# Mutants of a minibinder against a PemK/MazF family toxin

The target was a bacterial PemK/MazF family toxin from a type II toxin-antitoxin system.

Target sequence: MALPYFPRRGEVLVCDFDTGFQPPEMVKKRPVVVVSRRDSHSRRLCTVVPFSTTEPTPAMPWHHPLPHVTVPGLQAAAQMWAKCDMVATVSFERLNKPYVKTRQGRSYRELVLEAADMAAIETCLRAYLGL

Starting binder sequence: MRFESQAERIAYYAAILKILARQRRRHSREIRRLQRRKRRSGSRDERREAQEAIQQHRGARAYQRAYAKPARARYLELKRES

Folding the sequences together gives this model.
Amino acid sequence: MALPYFPRRGEVLVCDFDTGFQPPEMVKKRPVVVVSRRDSHSRRLCTVVPFSTTEPTPAMPWHHPLPHVTVPGLQAAAQMWAKCDMVATVSFERLNKPYVKTRQGRSYRELVLEAADMAAIETCLRAYLGL
Amino acid sequence: MRFESQAERIAYYAAILKILARQRRRHSREIRRLQRRKRRSGSRDERREAQEAIQQHRGARAYQRAYAKPARARYLELKRES
């Protein structure tokens, strides 16, 4: 089911990369952070940077650590990495707000990255894109 | 990220700084290893590849130093407030 609202920059969502993506591209369902401006989302597309539990060896200028990130509904990991080299523009059809299951159904949770993390991810994107 | 206490927020930024420092040390070790390989090689292609890898590690190390800046600033602000 498509994301039913316009997400803001810095919001963490769950993105389904299963259909149409092939390794070494990002695959499976992954947490992502929205990096595109909210006022650009009227076409129901947004640009996201995925998180991965795989530590890059070595970490490049486009990799940013996100220690102790817990995304509702996904398995907790001791360490995640934002991988700006995997930036993608995706349809709202691929996106869901994080949620936990309760006896009464899904309880959706808003998760927004700290400003310092967003500033670092912006720097990582510039580094990757050569800007 | 939602933190329930200032202590949790401090720990989060300390962890970022620790990870970045570890990665910078890893780059430094690789640079030293590649410099030794370059000195020992008689192959022009191997020396060029080693030099390119050295430059990539140096660049990544420099960017990681720059990534630590906002995290360090936030960490110091939180420490002053506690």

All structures and binding outcomes were computational predictions, and none was measured.

## 1. Y12H + H27F

In the binder's first helix, Tyr12 lay against target Pro67 and hydrogen-bonded to Asp117, while His27 touched target Pro58 and bonded to the Ala59 backbone. Replacing both weakened predicted binding. The mutant could not be placed reliably, and the two effects could not be separated.

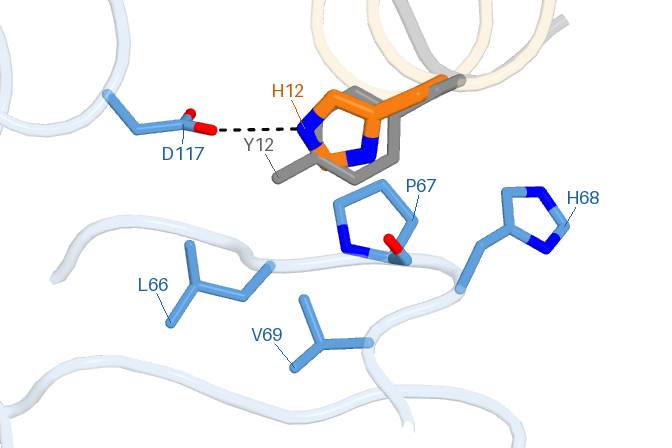
Y12H (old side chain gray, new orange) near target Pro67, Val69 and Asp117 (blue). Throughout, dashed lines are the polar contacts of just the one model drawn; only those that persist from model to model count as bonds in the text.

## 2. R9H + H27I

Binder Arg9, in helix 1, formed a salt bridge with target Glu114, and His27 contacted target Pro58 and Ala59. Predicted binding was weaker for the mutant. No dependable pose emerged, but isoleucine's inability to form a side-chain hydrogen bond may have contributed.

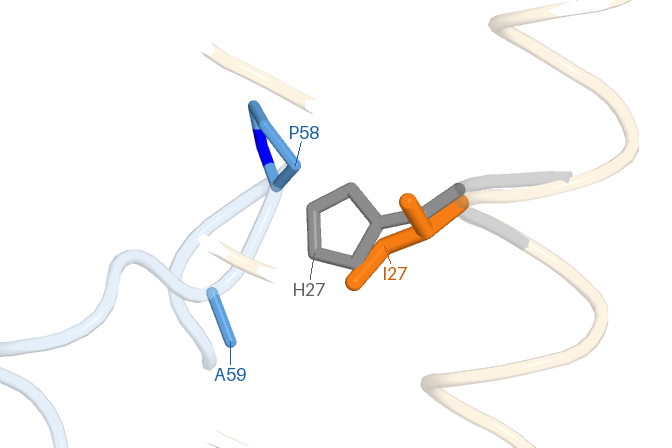
H27I, overlaid on the parent pose, near target Pro58 and Ala59.

## 3. Y12I + Q64R

Binder Tyr12 contacted target Pro67 and Asp117, and Gln64, in helix 2, hydrogen-bonded to the target's Ala59 backbone. The pair gave weaker predicted binding. Placement was uncertain, and disruption of either hydrogen bond could have been responsible.

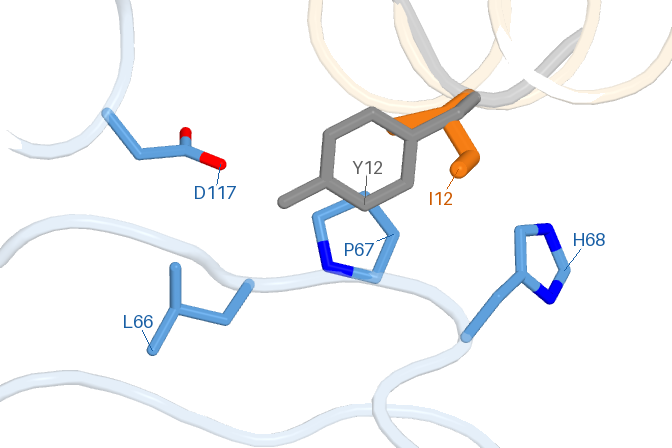
Y12I, overlaid on the parent pose, near target Pro67 and Asp117.

## 4. Y12I + R26P

Binder Tyr12 was replaced together with Arg26, the helix 1 salt-bridge partner of target Glu55. This mutant was predicted to bind more weakly. Its contacts were unresolved; besides the loss of tyrosine, proline removed a charge and may have distorted the helix.

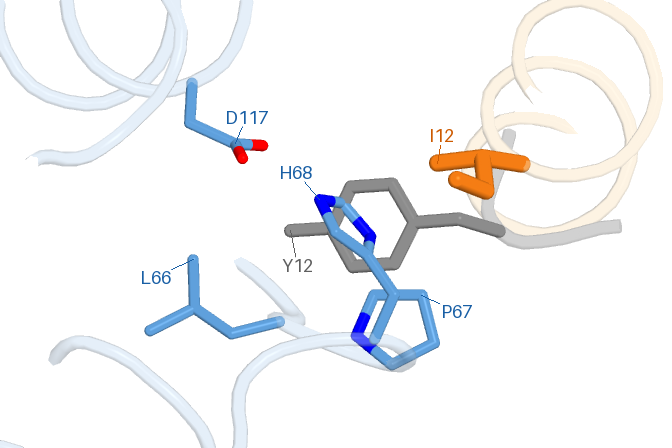
Y12I near target Leu66, Pro67, His68 and Asp117.

## 5. R9H + Y67G

Binder Arg9 paired with target Glu114, whereas Tyr67, in helix 2, had no consistent partner. Predicted binding became much stronger, and the mutant became the parent sequence.

His9 hydrogen-bonded to target Glu114, and Gly67 grazed target Ala120 and Thr123. Binder Tyr12, Tyr63 and Pro70 gained contacts with target Val69, Ala127 and Ala116, respectively. Removing the bulky ring plausibly let helix 2 settle against the target helix, although this comparison isolated neither mutation.

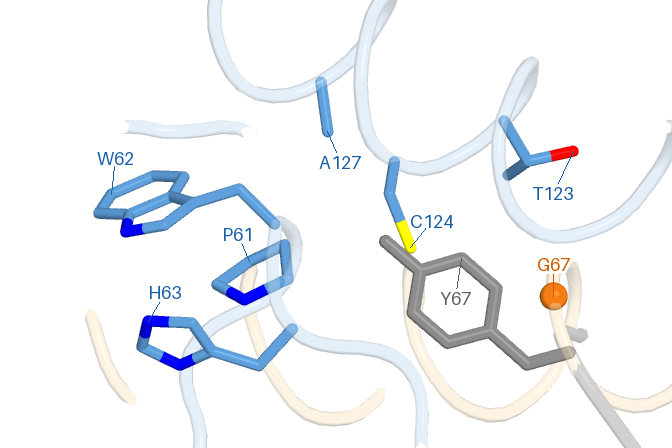
Y67G near target Pro61, Thr123 and Ala127.

## 6. G59V + P70L

In binder helix 2, Gly59 made no regular contact and Pro70 rested on target Ala116 and Ala119. The mutations strengthened predicted binding, and both were carried forward.

Val59 only brushed target Pro61, Leu70 lay against target Ala119 and Ala120, and binder Tyr63 gained contact with target Thr123. Leucine probably suited both its own helix and the alanine-rich surface opposite, but valine may also have helped.

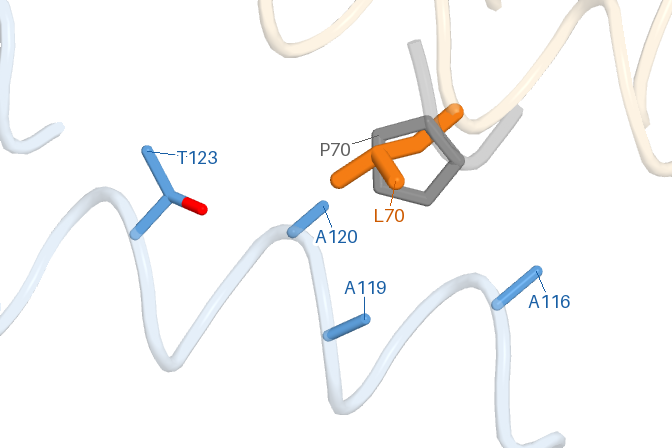
P70L near target Ala116, Ala119, Ala120 and Thr123.

## 7. L20V + R74I

Binder Leu20 (helix 1) touched target Pro65, while Arg74 (helix 2) formed a salt bridge with target Glu114 and lay against Ala116. Predicted binding was far weaker than for the parent sequence. No reliable pose was obtained; the shorter hydrophobic side chain and the lost charge were both plausible causes.

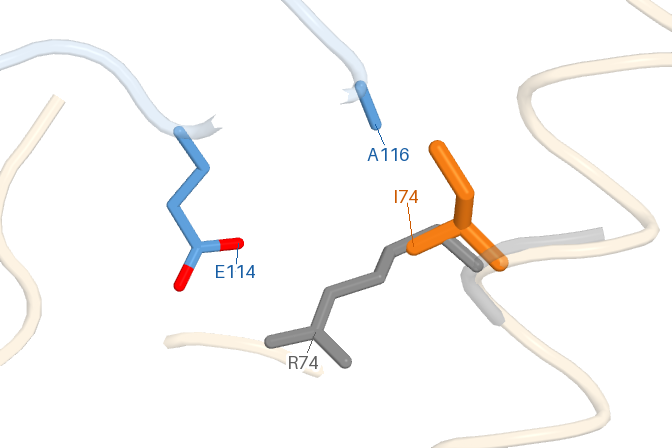
R74I, overlaid on the parent pose, near target Glu114 and Ala116.

## 8. R2N + Q64K

Arg2, in the binder's N-terminal loop, had no stable contact, whereas Gln64 bonded to the target's Ala59 backbone. Much weaker predicted binding followed. The complex was poorly defined, and only the parent's contacts suggested position 64 as the likelier cause.

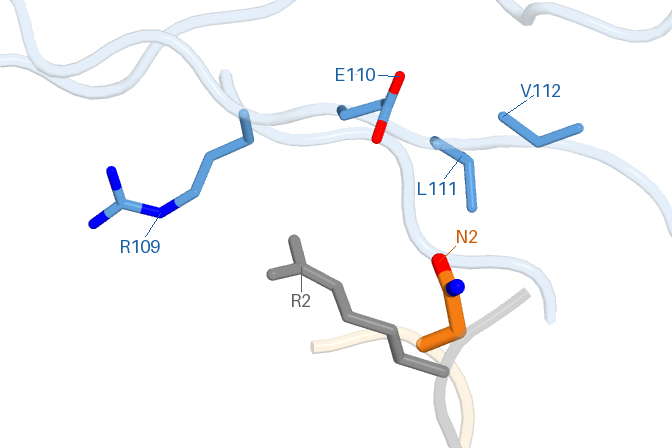
R2N, overlaid on the parent pose, near target Arg109 to Val112.

## 9. G67Y

Binder Gly67, which had no persistent contact, was returned to tyrosine. This change alone made predicted binding much weaker.

Tyr67 touched target His64 and Ala120 and hydrogen-bonded to Asp117. However, binder Leu70 lost target Ala119 and Ala120, and binder Arg74 lost target Ala116. Despite its own contacts, the ring apparently kept the neighbouring part of helix 2 from seating closely.

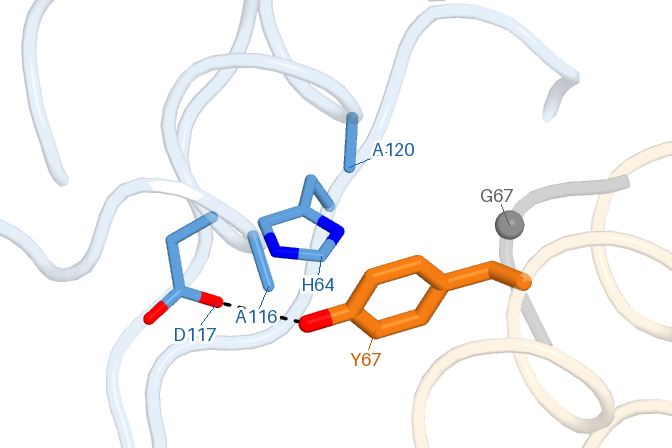
G67Y near target His64, Asp117 and Ala120.

## 10. Q23L

Binder Gln23, in helix 1, lay against target Ala59 and Trp81. Predicted binding was essentially unchanged with leucine, and the parent sequence was retained. Leu23 touched the same residues, suggesting that the glutamine amide added little here.

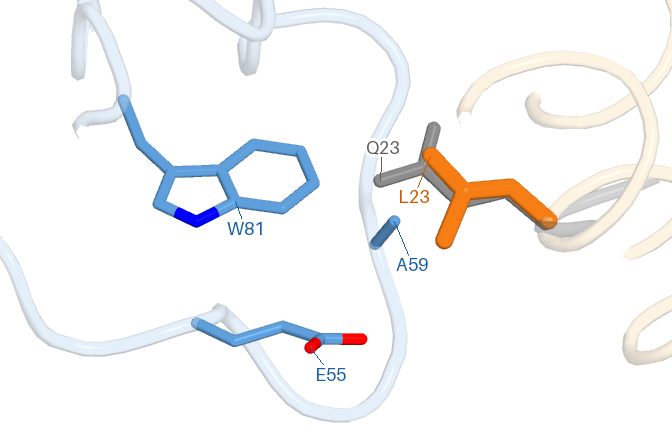
Q23L near target Glu55, Ala59 and Trp81.

## 11. Q23M + Y63W

Binder Gln23 touched target Ala59 and Trp81, and Tyr63, in helix 2, spanned target Pro61, Thr123 and Ala127. Together the mutations weakened predicted binding. Both new side chains kept the same partners, so the contacts did not explain the result.

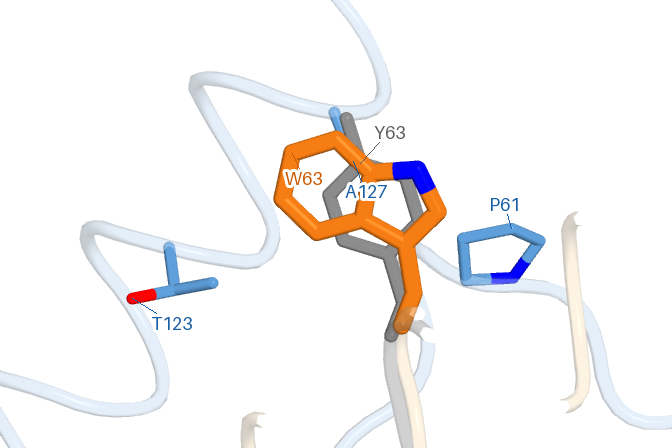
Y63W near target Pro61, Thr123 and Ala127.

## 12. I19A + K79M

Binder Ile19, in helix 1, covered target Pro65, Pro67, Gln79 and Trp81; binder Lys79, in helix 2, had no regular partner. The mutant showed far weaker predicted binding.

Ala19 reached only target Pro65, the binder shifted, and its Met1 lost target Val69. Reduced hydrophobic bulk at position 19 was the likelier cause, although it was not tested alone.

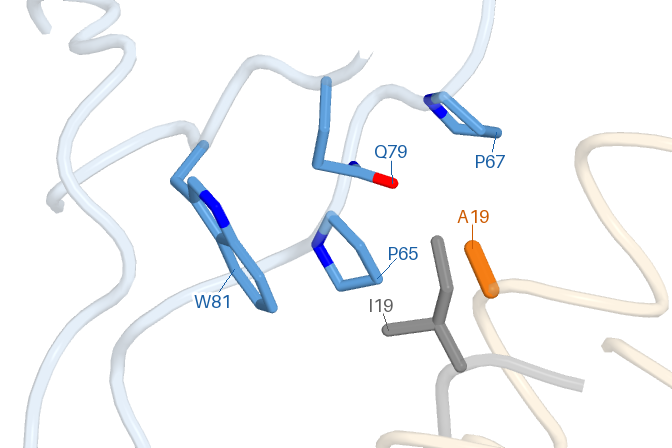
I19A near target Pro65, Pro67, Gln79 and Trp81.

## 13. Q23W

Binder Gln23, beside target Ala59 and Trp81, was changed to tryptophan. Predicted binding was stronger, and this mutant became the parent sequence.

Trp23 kept those partners, extended to target Pro56, His63 and Pro65, and hydrogen-bonded to Glu55, although binder Ile19 lost target Pro67. The indole seemed to combine a broad packing surface with a hydrogen-bond donor, which neither leucine nor methionine could offer.

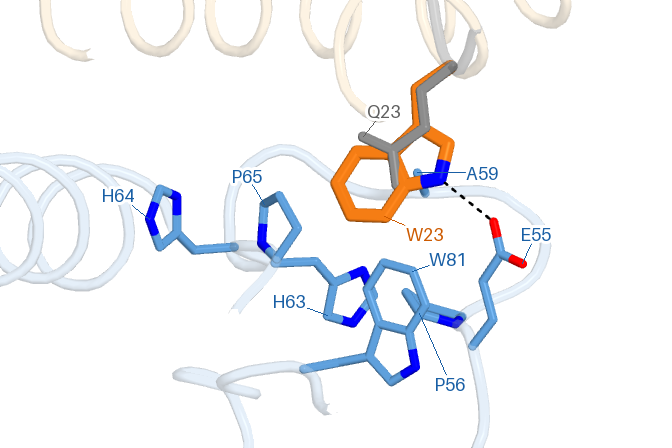
Q23W among target Glu55, Pro56, Ala59, His63, Pro65 and Trp81.

## 14. R22V + Q64R

Binder Arg22, in helix 1, formed a salt bridge with target Glu55, and Gln64 bonded to the target's Ala59 backbone. Mutating both left predicted binding much weaker.

Val22 made no lasting contact, and Arg64 bonded instead to the backbone of target Met60 and His63. The lost charge pair, the relocated hydrogen bonding or both could have been responsible.

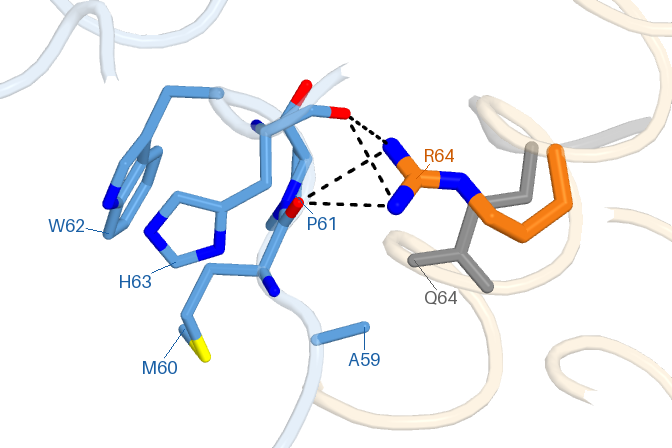
Q64R near target Ala59, Met60 and His63.

## 15. I16T + H27L

In binder helix 1, Ile16 rested on target Pro67 and His27 bonded to the target's Ala59 backbone. Predicted binding was weaker after the exchange.

Thr16 scarcely reached target Pro67, and Leu27 touched target Ala59 without the hydrogen bond. The binder shifted, and its His9 lost target Glu114. Each mutation appeared to put the wrong polarity at its site, but their shares were unresolved.

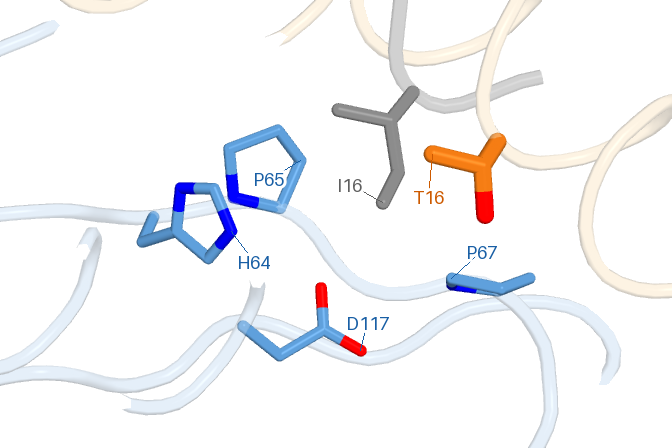
I16T near target Pro65, Pro67 and Asp117.

## 16. Y12V

Binder Tyr12 lay against target Pro67, Val69 and Asp117, hydrogen-bonding to the last. Valine gave far weaker predicted binding.

Val12 held no consistent contact, the pose moved, and binder Met1 and His9 lost target Leu111 and Glu114, respectively. Tyrosine's reach and hydroxyl probably anchored this end of helix 1, consistent with the histidine- and isoleucine-containing mutants.

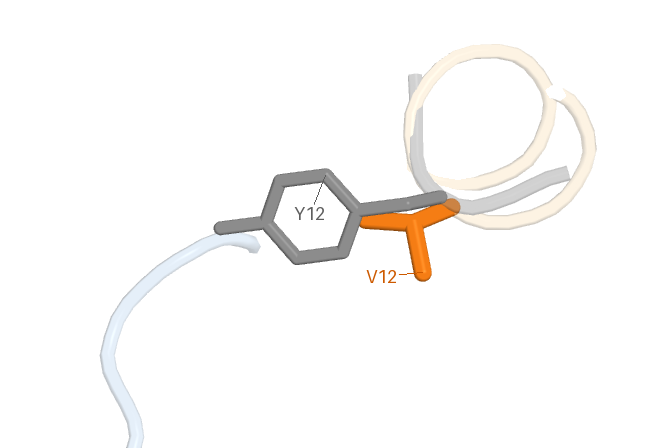
Y12V, with the parent binder overlaid on the mutant pose and no target residue near enough to draw.

## 17. Q64K

Binder Gln64, hydrogen-bonded to the target's Ala59 backbone, was mutated alone. The result was much weaker predicted binding.

Lys64 bonded to the backbone of target Pro61 and His63, while binder His9 and Tyr12 lost packing against target Glu114 and Val69, respectively. Like arginine, lysine engaged a different stretch of backbone, suggesting that a shorter, neutral amide fitted better.

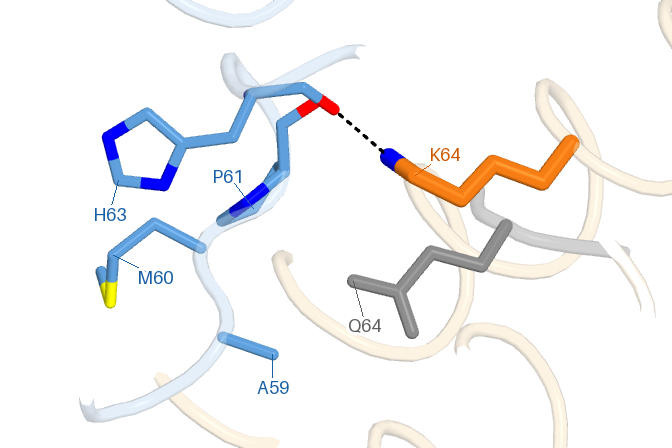
Q64K near target Ala59, Pro61 and His63.

## 18. Y12W + I19S

Binder Tyr12 contacted target Pro67, Val69 and Asp117, and Ile19 touched target Pro65 and Trp81. Predicted binding weakened sharply. No trustworthy pose was found; tryptophan may have fitted the tyrosine site poorly, and serine offered little to a hydrophobic patch.

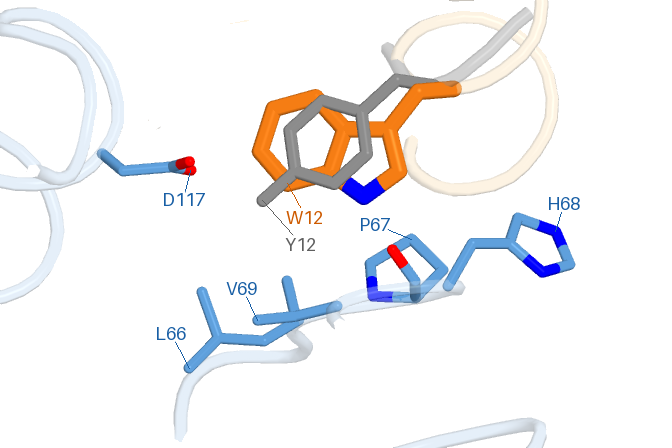
Y12W, overlaid on the parent pose, near target Pro67, Val69 and Asp117.

## 19. H27F

Binder His27 hydrogen-bonded to the target's Ala59 backbone. With phenylalanine there, predicted binding was far weaker.

Phe27 lay against target Ala59, Met60 and Pro61 but could not form that bond, and binder His9 and Tyr12 lost target Glu114 and Val69, respectively. Nonpolar contact apparently could not replace the hydrogen bond, in line with the isoleucine- and leucine-containing mutants.

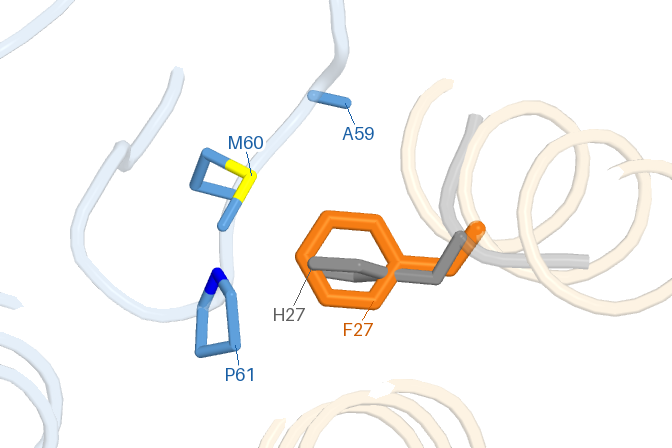
H27F near target Ala59, Met60 and Pro61, with the parent binder overlaid on the mutant pose.

## Best design and target preferences

Mutant 13 ranked highest. It carried R9H + Q23W + G59V + Y67G + P70L, and its predicted binding was much stronger than that of the starting sequence.

Final binder sequence: MRFESQAEHIAYYAAILKILARWRRRHSREIRRLQRRKRRSGSRDERREAQEAIQQHRVARAYQRAGAKLARARYLELKRES

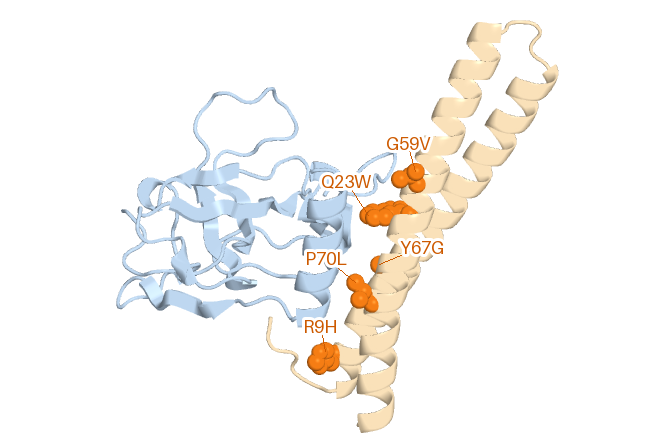
The final complex, with the target pale blue, the binder pale orange and side chains differing from the start as orange spheres.

In binder helix 1, the predictions favored Tyr12 against target Pro67 and Asp117, hydrophobic side chains at 16, 19 and 20 over the target's Pro65, Pro67 and Trp81 patch, and tryptophan at 23. Binder His27 and Gln64 were preferred as polar partners for the target's Ala59 backbone. Binder Arg22 and Arg26 complemented target Glu55, and Arg74 joined His9 at target Glu114. Support for these charge pairs and for positions 16, 19 and 20 came only from double mutants.

In helix 2, the predictions favored glycine over tyrosine at 67, with Tyr63 and Leu70 lying against the target's alanine-rich helix. They disfavored a bulky ring at binder position 67, smaller side chains at 12 and probably 19, nonpolar residues at 27 and long cationic residues at 64, even where the replacement made new contacts of its own.